Shaping a nanobody against a bacterial phosphatase

How does a binder grip a helical surface where oily side chains sit right beside charged ones? It has to cover the first kind without stripping water from the second and leaving them unpaired. That was the problem facing a nanobody at this site on a protein-tyrosine-phosphatase from an Acidobacteriota bacterium. Nothing here was measured; every structure and every effect on binding was predicted.

The target sequence: MHTVFSLLTPEEEQDLDLAHEERETRARGMTFRSFPIPDRQVPDSETRLAKVLEKLDEELASGTNVVLHCRQGIGRSGLVAACLLVTKGLETKAALKRLSAARGALVPETNEQRRWIDHFANTFANLK

The starting nanobody: QVQLQESGGGLVQAGDSLRLSCTTSGSIDDIVGTGWFRQAPGEEREFGASILLFHRIKYADSVKGRFTISRDNAKNTVYLQMNSLKAEDTAVYYCAALDGPRLYRGKEYDYWGQGTQVTVSS

Co-folded model of the target and the binder:
Amino acid sequence: MHTVFSLLTPEEEQDLDLAHEERETRARGMTFRSFPIPDRQVPDSETRLAKVLEKLDEELASGTNVVLHCRQGIGRSGLVAACLLVTKGLETKAALKRLSAARGALVPETNEQRRWIDHFANTFANLK
Amino acid sequence: QVQLQESGGGLVQAGDSLRLSCTTSGSIDDIVGTGWFRQAPGEEREFGASILLFHRIKYADSVKGRFTISRDNAKNTVYLQMNSLKAEDTAVYYCAALDGPRLYRGKEYDYWGQGTQVTVSS
């Protein structure tokens, strides 16, 4: 079982000639989910990301392979992966250190993304 | 604005089961958890059970093993299955919802239903 989790905006999908990605993914028997984030930027809602991460966590727990799809593979996917690790109990610094080591590059790409991840972690610490 | 509607309360005998429902409507995209609370006559409202994002479920000691909370996201409904009911379970049961954007202030339930009466006779 495979899920493609796309972070691309509609504009990026058009620029990359991927406008039919959802249909083609589903035609191959895979699940397609979309959560657009502007390149090098942040999600517009912490709560909406948290709900998306719950679904992602459920799929991972069931043994589904999940692919996070963004243009360069480290910026926005790094933010999403970091927030997922935070929801699973890692401190932000530990999550980012692990991801940066695994990717061979600093995660996240921007200070805005770092501040957003920190705020996300603080907000959802109260759900524990 | 978020509205919560409880249903399923009533009069039952000790040992019986009852299922309460809490249906959420309005701006539900921001809701990250639902809890059940109860208030017996002359007593303070007390926590019963909650179900939060990431399947984080908690029960008060007084109901563990007898009550089960569950969620149906397609129906925007949280259920409280109450088994082996006792006279001490007699109360008005309220559901309440946590607002995600306000969580940074602490875990305080922001929205409350009107309550549904559960009466357990001997």

Numbering ran sequentially along each chain, without an antibody scheme. In the starting model, our first working design, the backbone of the binder's CDR1 loop hydrogen-bonded to target K51. CDR2 lay across the target's helices, CDR3 met its C-terminal end, and framework R71 formed a salt bridge with target E54.

1. The first design made two CDR3 swaps, G100R and L103Y. Binder G100 had grazed target T47 and T123, while L103 had rested against target T123, F124, N126 and L127. Predicted affinity was compromised. The arginine found a salt bridge to target E46 and leaned on T123, but the tyrosine held no lasting contact. The new charge pair apparently could not repay the lost leucine packing.

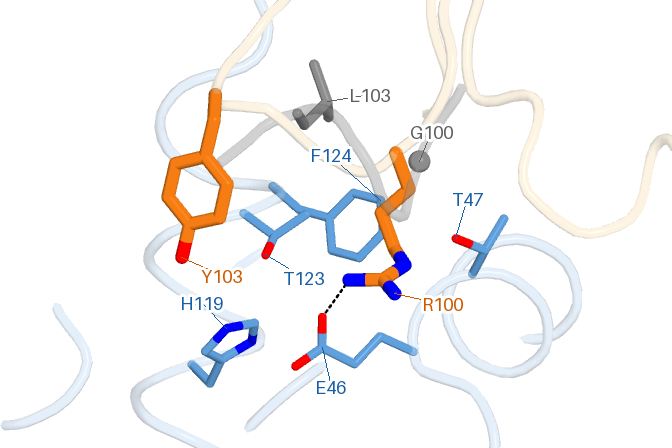
Binder swaps L103Y and G100R near target E46, T123 and F124, with the old binder laid onto the new pose, old side chains gray, new ones orange and target residues blue. Throughout, dashed lines are the polar contacts of just the one model drawn; the text goes by what most predictions agree on, which may be fewer bonds.

2. Next came R56K in CDR2, with L103P and Y104F in CDR3. Binder R56 had hydrogen-bonded to the backbone of target T87, L103 had covered the target's last helix, and Y104 had brushed it. This binder was predicted to grip worse. The lysine bonded to the backbone of target L127 instead, and neither new CDR3 residue kept a stable contact. Losing the leucine was again a plausible cause.

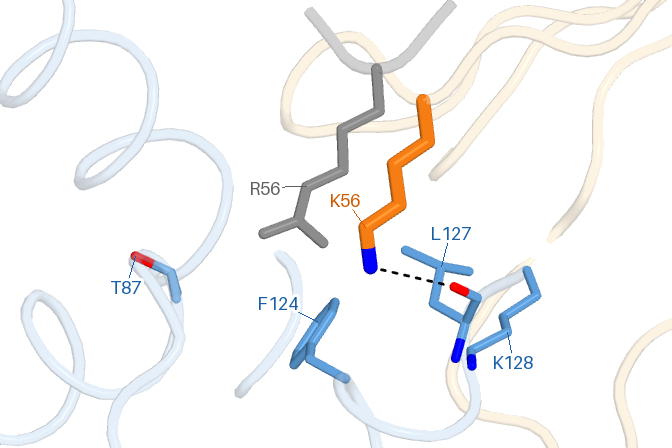
Binder swap R56K with target T87, F124, L127 and K128.

3. This design paired I31T in CDR1 with L52D in CDR2. The backbone of binder I31 had bonded to target K51, and L52 had lain against target L127. In predicted binding, the variant fell far short of the working design. No reliable bound arrangement emerged. A carboxylate beside a leucine was probably costly, although the threonine may have contributed.

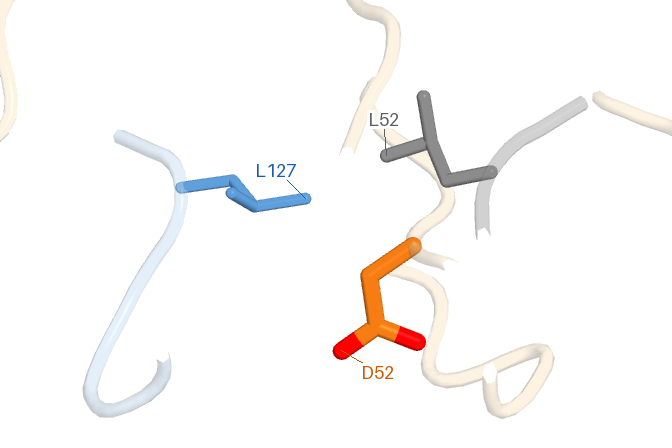
Binder swap L52D with target L127.

4. Then I28Y in CDR1 was combined with L52F. Binder I28 had also offered its backbone to target K51, while L52 had met target L127. The computed binding verdict was strongly unfavorable. The nanobody could not be placed with confidence, so contacts offered no explanation; perhaps one or both rings were too bulky.

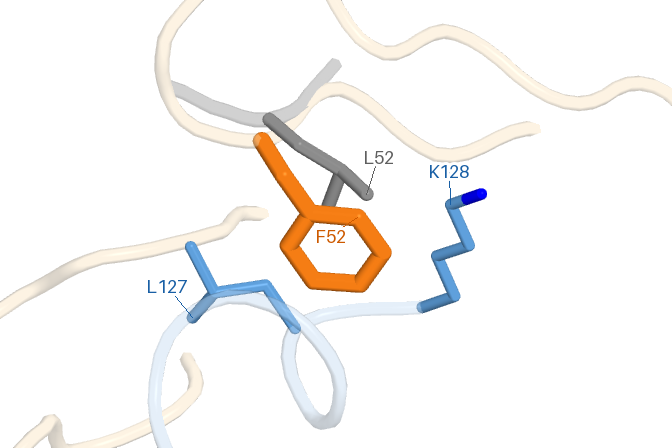
Binder swap L52F with target L127 and K128.

5. Three CDR2 swaps came together: L53P, F54Y and R56K. Binder L53 had touched target A50, K51 and L127; binder F54 had nestled among target A50, L53, E54 and T87; and binder R56 had bonded to target T87. The variant showed greatly reduced predicted binding. Its position on the target became uncertain. Proline may have bent the loop, or the tyrosine hydroxyl may have lacked a partner.

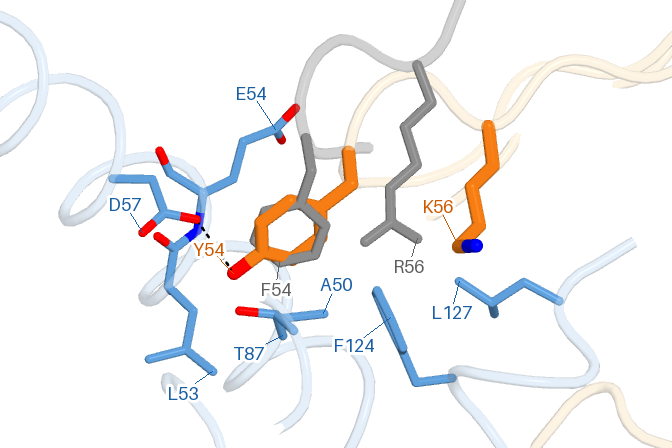
Binder swaps F54Y and R56K with target A50, L53, E54 and T87.

6. Here D29L in CDR1 joined L53P and R56A. Binder D29 had bonded through its backbone to target K51, binder L53 had packed on that same lysine, and R56 had reached target T87. Introduced into the working design, these swaps produced a large predicted loss in binding. No convincing complex was found. Proline, which restricts the backbone, was again a suspect, but it was never tested alone.

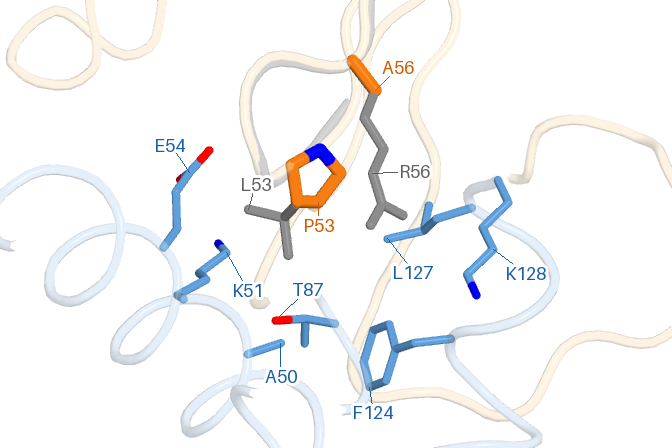
Binder swaps L53P and R56A, laid onto the earlier design's pose, near target A50, K51, T87 and L127.

7. The next swaps were H55G in CDR2 and P101A in CDR3. Binder H55 had pressed against target E58 and hydrogen-bonded to it, whereas P101 had only skimmed target T47. Predicted affinity was severely compromised. The model settled on no trustworthy placement. Glycine removed the side chain that had partnered the glutamate, and both swaps may have loosened their loops.

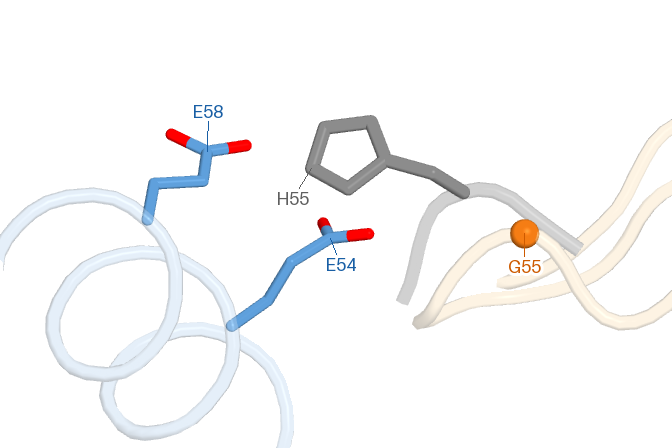
Binder swap H55G with target E54 and E58.

8. L53K and F54W changed the neighboring CDR2 residues that had together covered target A50 and its surroundings. With them, the binder was expected to grip far worse. No dependable binding geometry remained. The lysine plausibly brought positive charge too near target K51, and tryptophan may have outgrown the space that phenylalanine had filled.

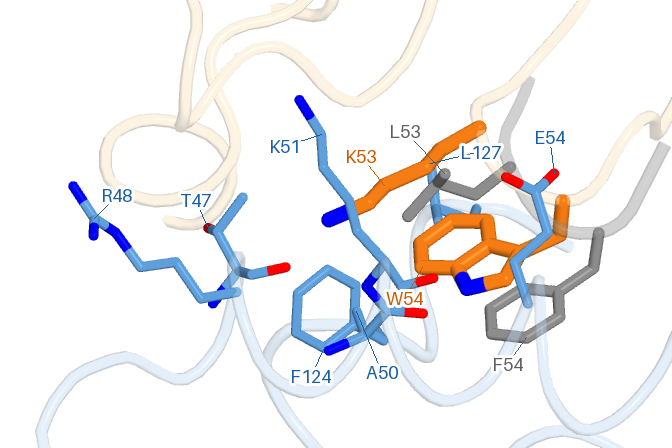
Binder swaps F54W and L53K, laid onto the earlier design's pose, near target A50, K51 and E54.

9. L52E and L103V replaced binder leucines that had both contacted target L127, from CDR2 and CDR3 respectively. The variant's modelled binding underperformed the working design. The glutamate only grazed target E54 and L127, and the valine kept target N126 and L127 but let go of T123 and F124. Binder K107 picked up contacts with target L127, apparently too little to offset the thinner nonpolar cover.

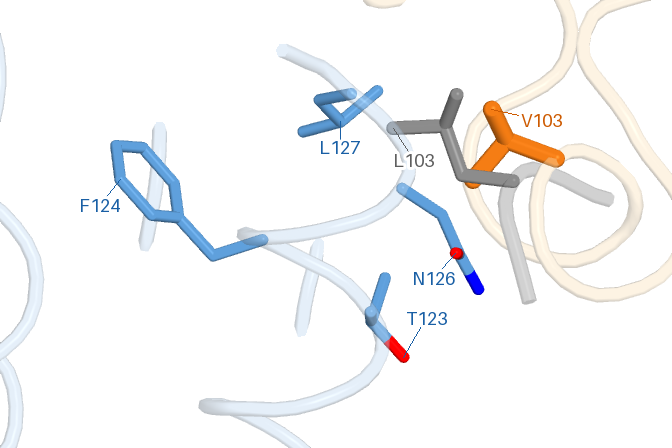
Binder swap L103V with target T123, F124, N126 and L127.

10. This design carried D30Y in CDR1 and F54P. Binder D30 had lightly touched target T47 and K51, while F54 had supplied both its ring packing and a backbone hydrogen bond to target E54. The predicted verdict on binding was heavily unfavorable. The complex was too uncertain to read. Proline lacks both an aromatic ring and a backbone NH, so it probably could fill neither role.

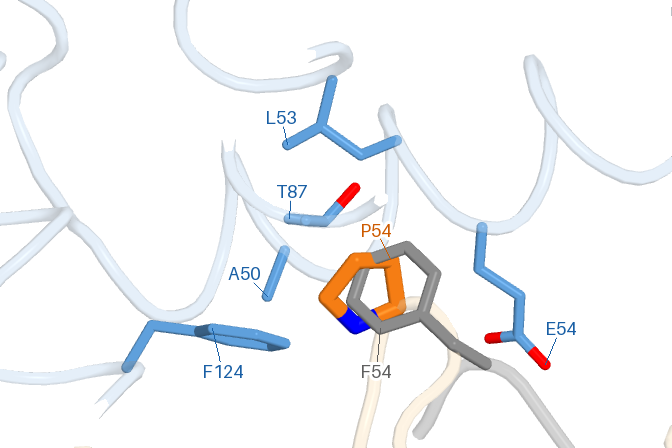
Binder swap F54P with target A50, L53, E54 and T87.

11. Next were H55R, P101T and L103V, at binder positions that had bonded to target E58, brushed target T47 and covered the target's last helix, respectively. The variant showed reduced binding in the prediction. Arginine only skimmed target E54 and E58, threonine stayed marginal, and valine packed on target L127 alone. Binder Y104 gained hydrogen bonding to target T123, but binder R56 and K58 lost their bonds. Poorer fit at positions 55 and 103 likely outweighed the gain.

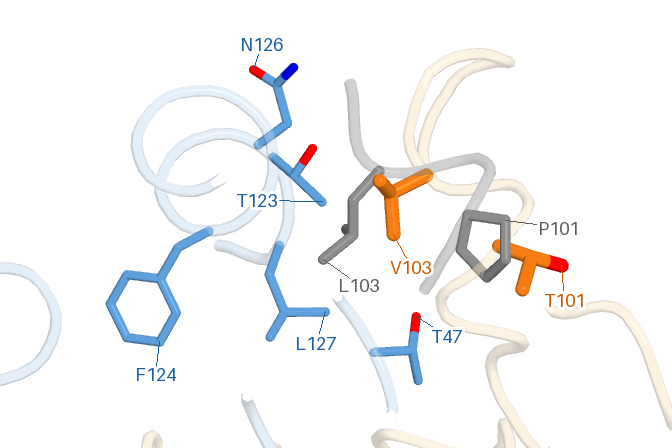
Binder swaps L103V and P101T with target T47, T123 and L127.

12. D29N was then paired with R56M. The backbone of binder D29 had bonded to target K51, and R56 had bonded to the backbone of target T87. Together the swaps produced a predicted gain in binding, and both entered the working design. Asparagine kept the backbone bond, methionine settled against target L127, and binder K107 bonded to that leucine's backbone. A flexible nonpolar chain may have suited this spot better than arginine, though removing the aspartate's charge could also have helped.

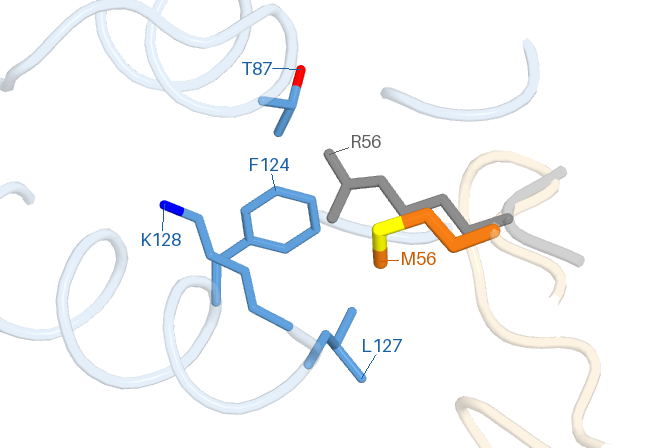
Binder swap R56M with target T87, F124, L127 and K128.

13. Onto that design went I31V, K58S and L98V, one in each CDR. Binder I31 had bonded to target K51, while K58 and L98 had made only glancing contact with target K128 and L127, respectively. Predicted affinity improved, and all three swaps were carried forward. V31 preserved the backbone bond, S58 and V98 made no persistent contact, and binder K107 lost its bond to target L127. The contacts did not explain the gain.

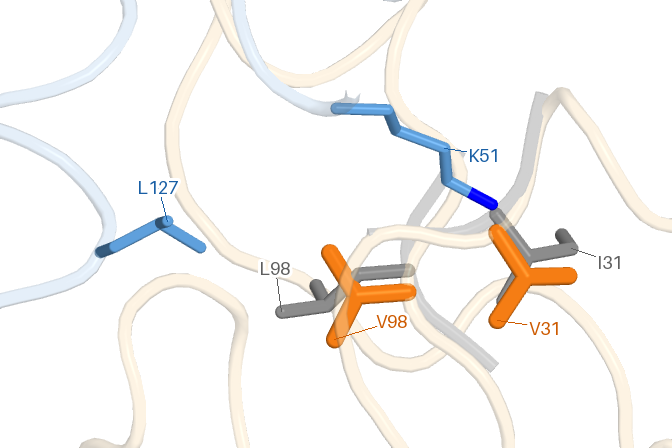
Binder swaps I31V and L98V with target K51 and L127.

14. F54R and L103I altered the binder's ring beside target A50 and its leucine on the target's last helix. This binder was predicted to hold the target far less well than the working design. It had no credible docking position. Arginine probably put charge into a spot suited to a nonpolar ring, and isoleucine's branching near the backbone may have fitted poorly too.

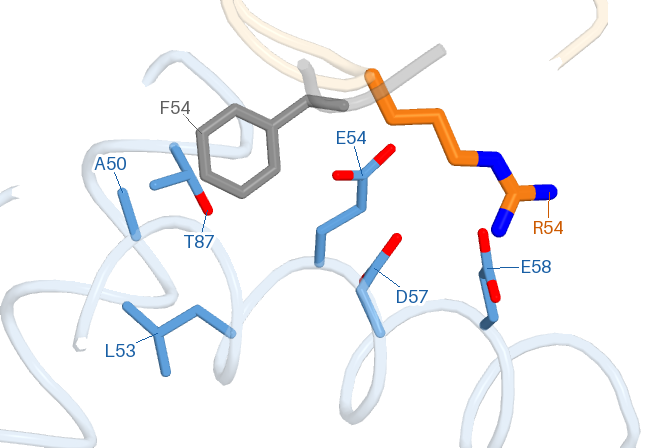
Binder swap F54R with target A50, L53, E54 and T87.

15. H55N came with K107G in CDR3. Binder H55 had partnered target E58, and K107 had just brushed target N126 and L127. Computed binding fell far below that of the working design. Asparagine lost target E58 and only grazed E54. CDR1 gained contacts around target S45, T47 and R48, while binder L53 left target E54 and binder L103 left target N126. This suggested that the nanobody had shifted, possibly for want of its histidine.

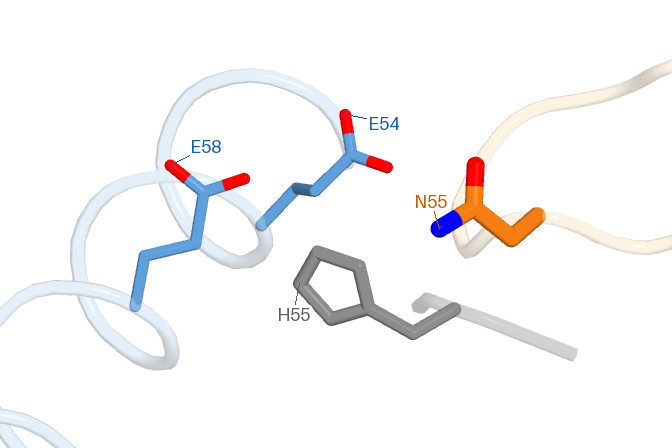
Binder swap H55N with target E54 and E58.

The best overall was design 13, carrying D29N, I31V, R56M, K58S and L98V. It was predicted to bind far better than the start, although its modelled interface was only moderately certain.

Its sequence: QVQLQESGGGLVQAGDSLRLSCTTSGSINDVVGTGWFRQAPGEEREFGASILLFHMISYADSVKGRFTISRDNAKNTVYLQMNSLKAEDTAVYYCAAVDGPRLYRGKEYDYWGQGTQVTVSS

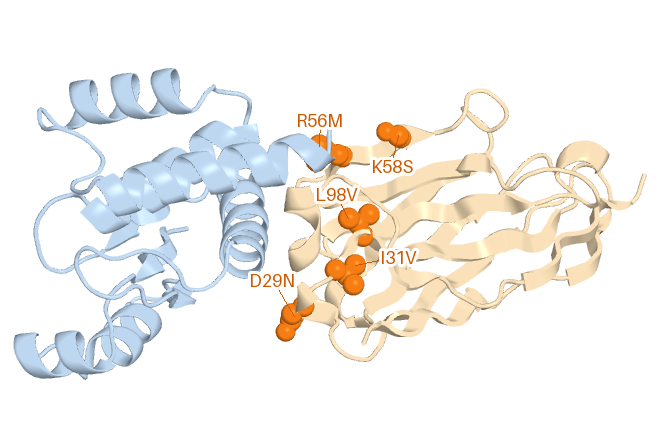
The whole final complex, with the target pale blue, the binder pale orange and side chains that differ from the start as orange spheres.

So what did this target want? The predictions favored a nonpolar core on the binder: L52 against target L127, binder L53 and F54 around target A50, and L103 along the target's last helix, with Y104 beside it. Methionine at binder position 56 extended that cover over target L127 and K128. The target's charges had polar partners, with binder H55 at E58, binder R71 at E54, and the CDR1 backbone at K51, where conservative swaps at binder positions 29 and 31 were accepted.

The predictions disfavored designs that put charge or larger rings at binder positions 52 to 54, placed proline at 53 or 54, or replaced H55 or L103. Because swaps always came in groups, each of these preferences remained an inference. The favored course was to preserve that core and adjust its edges.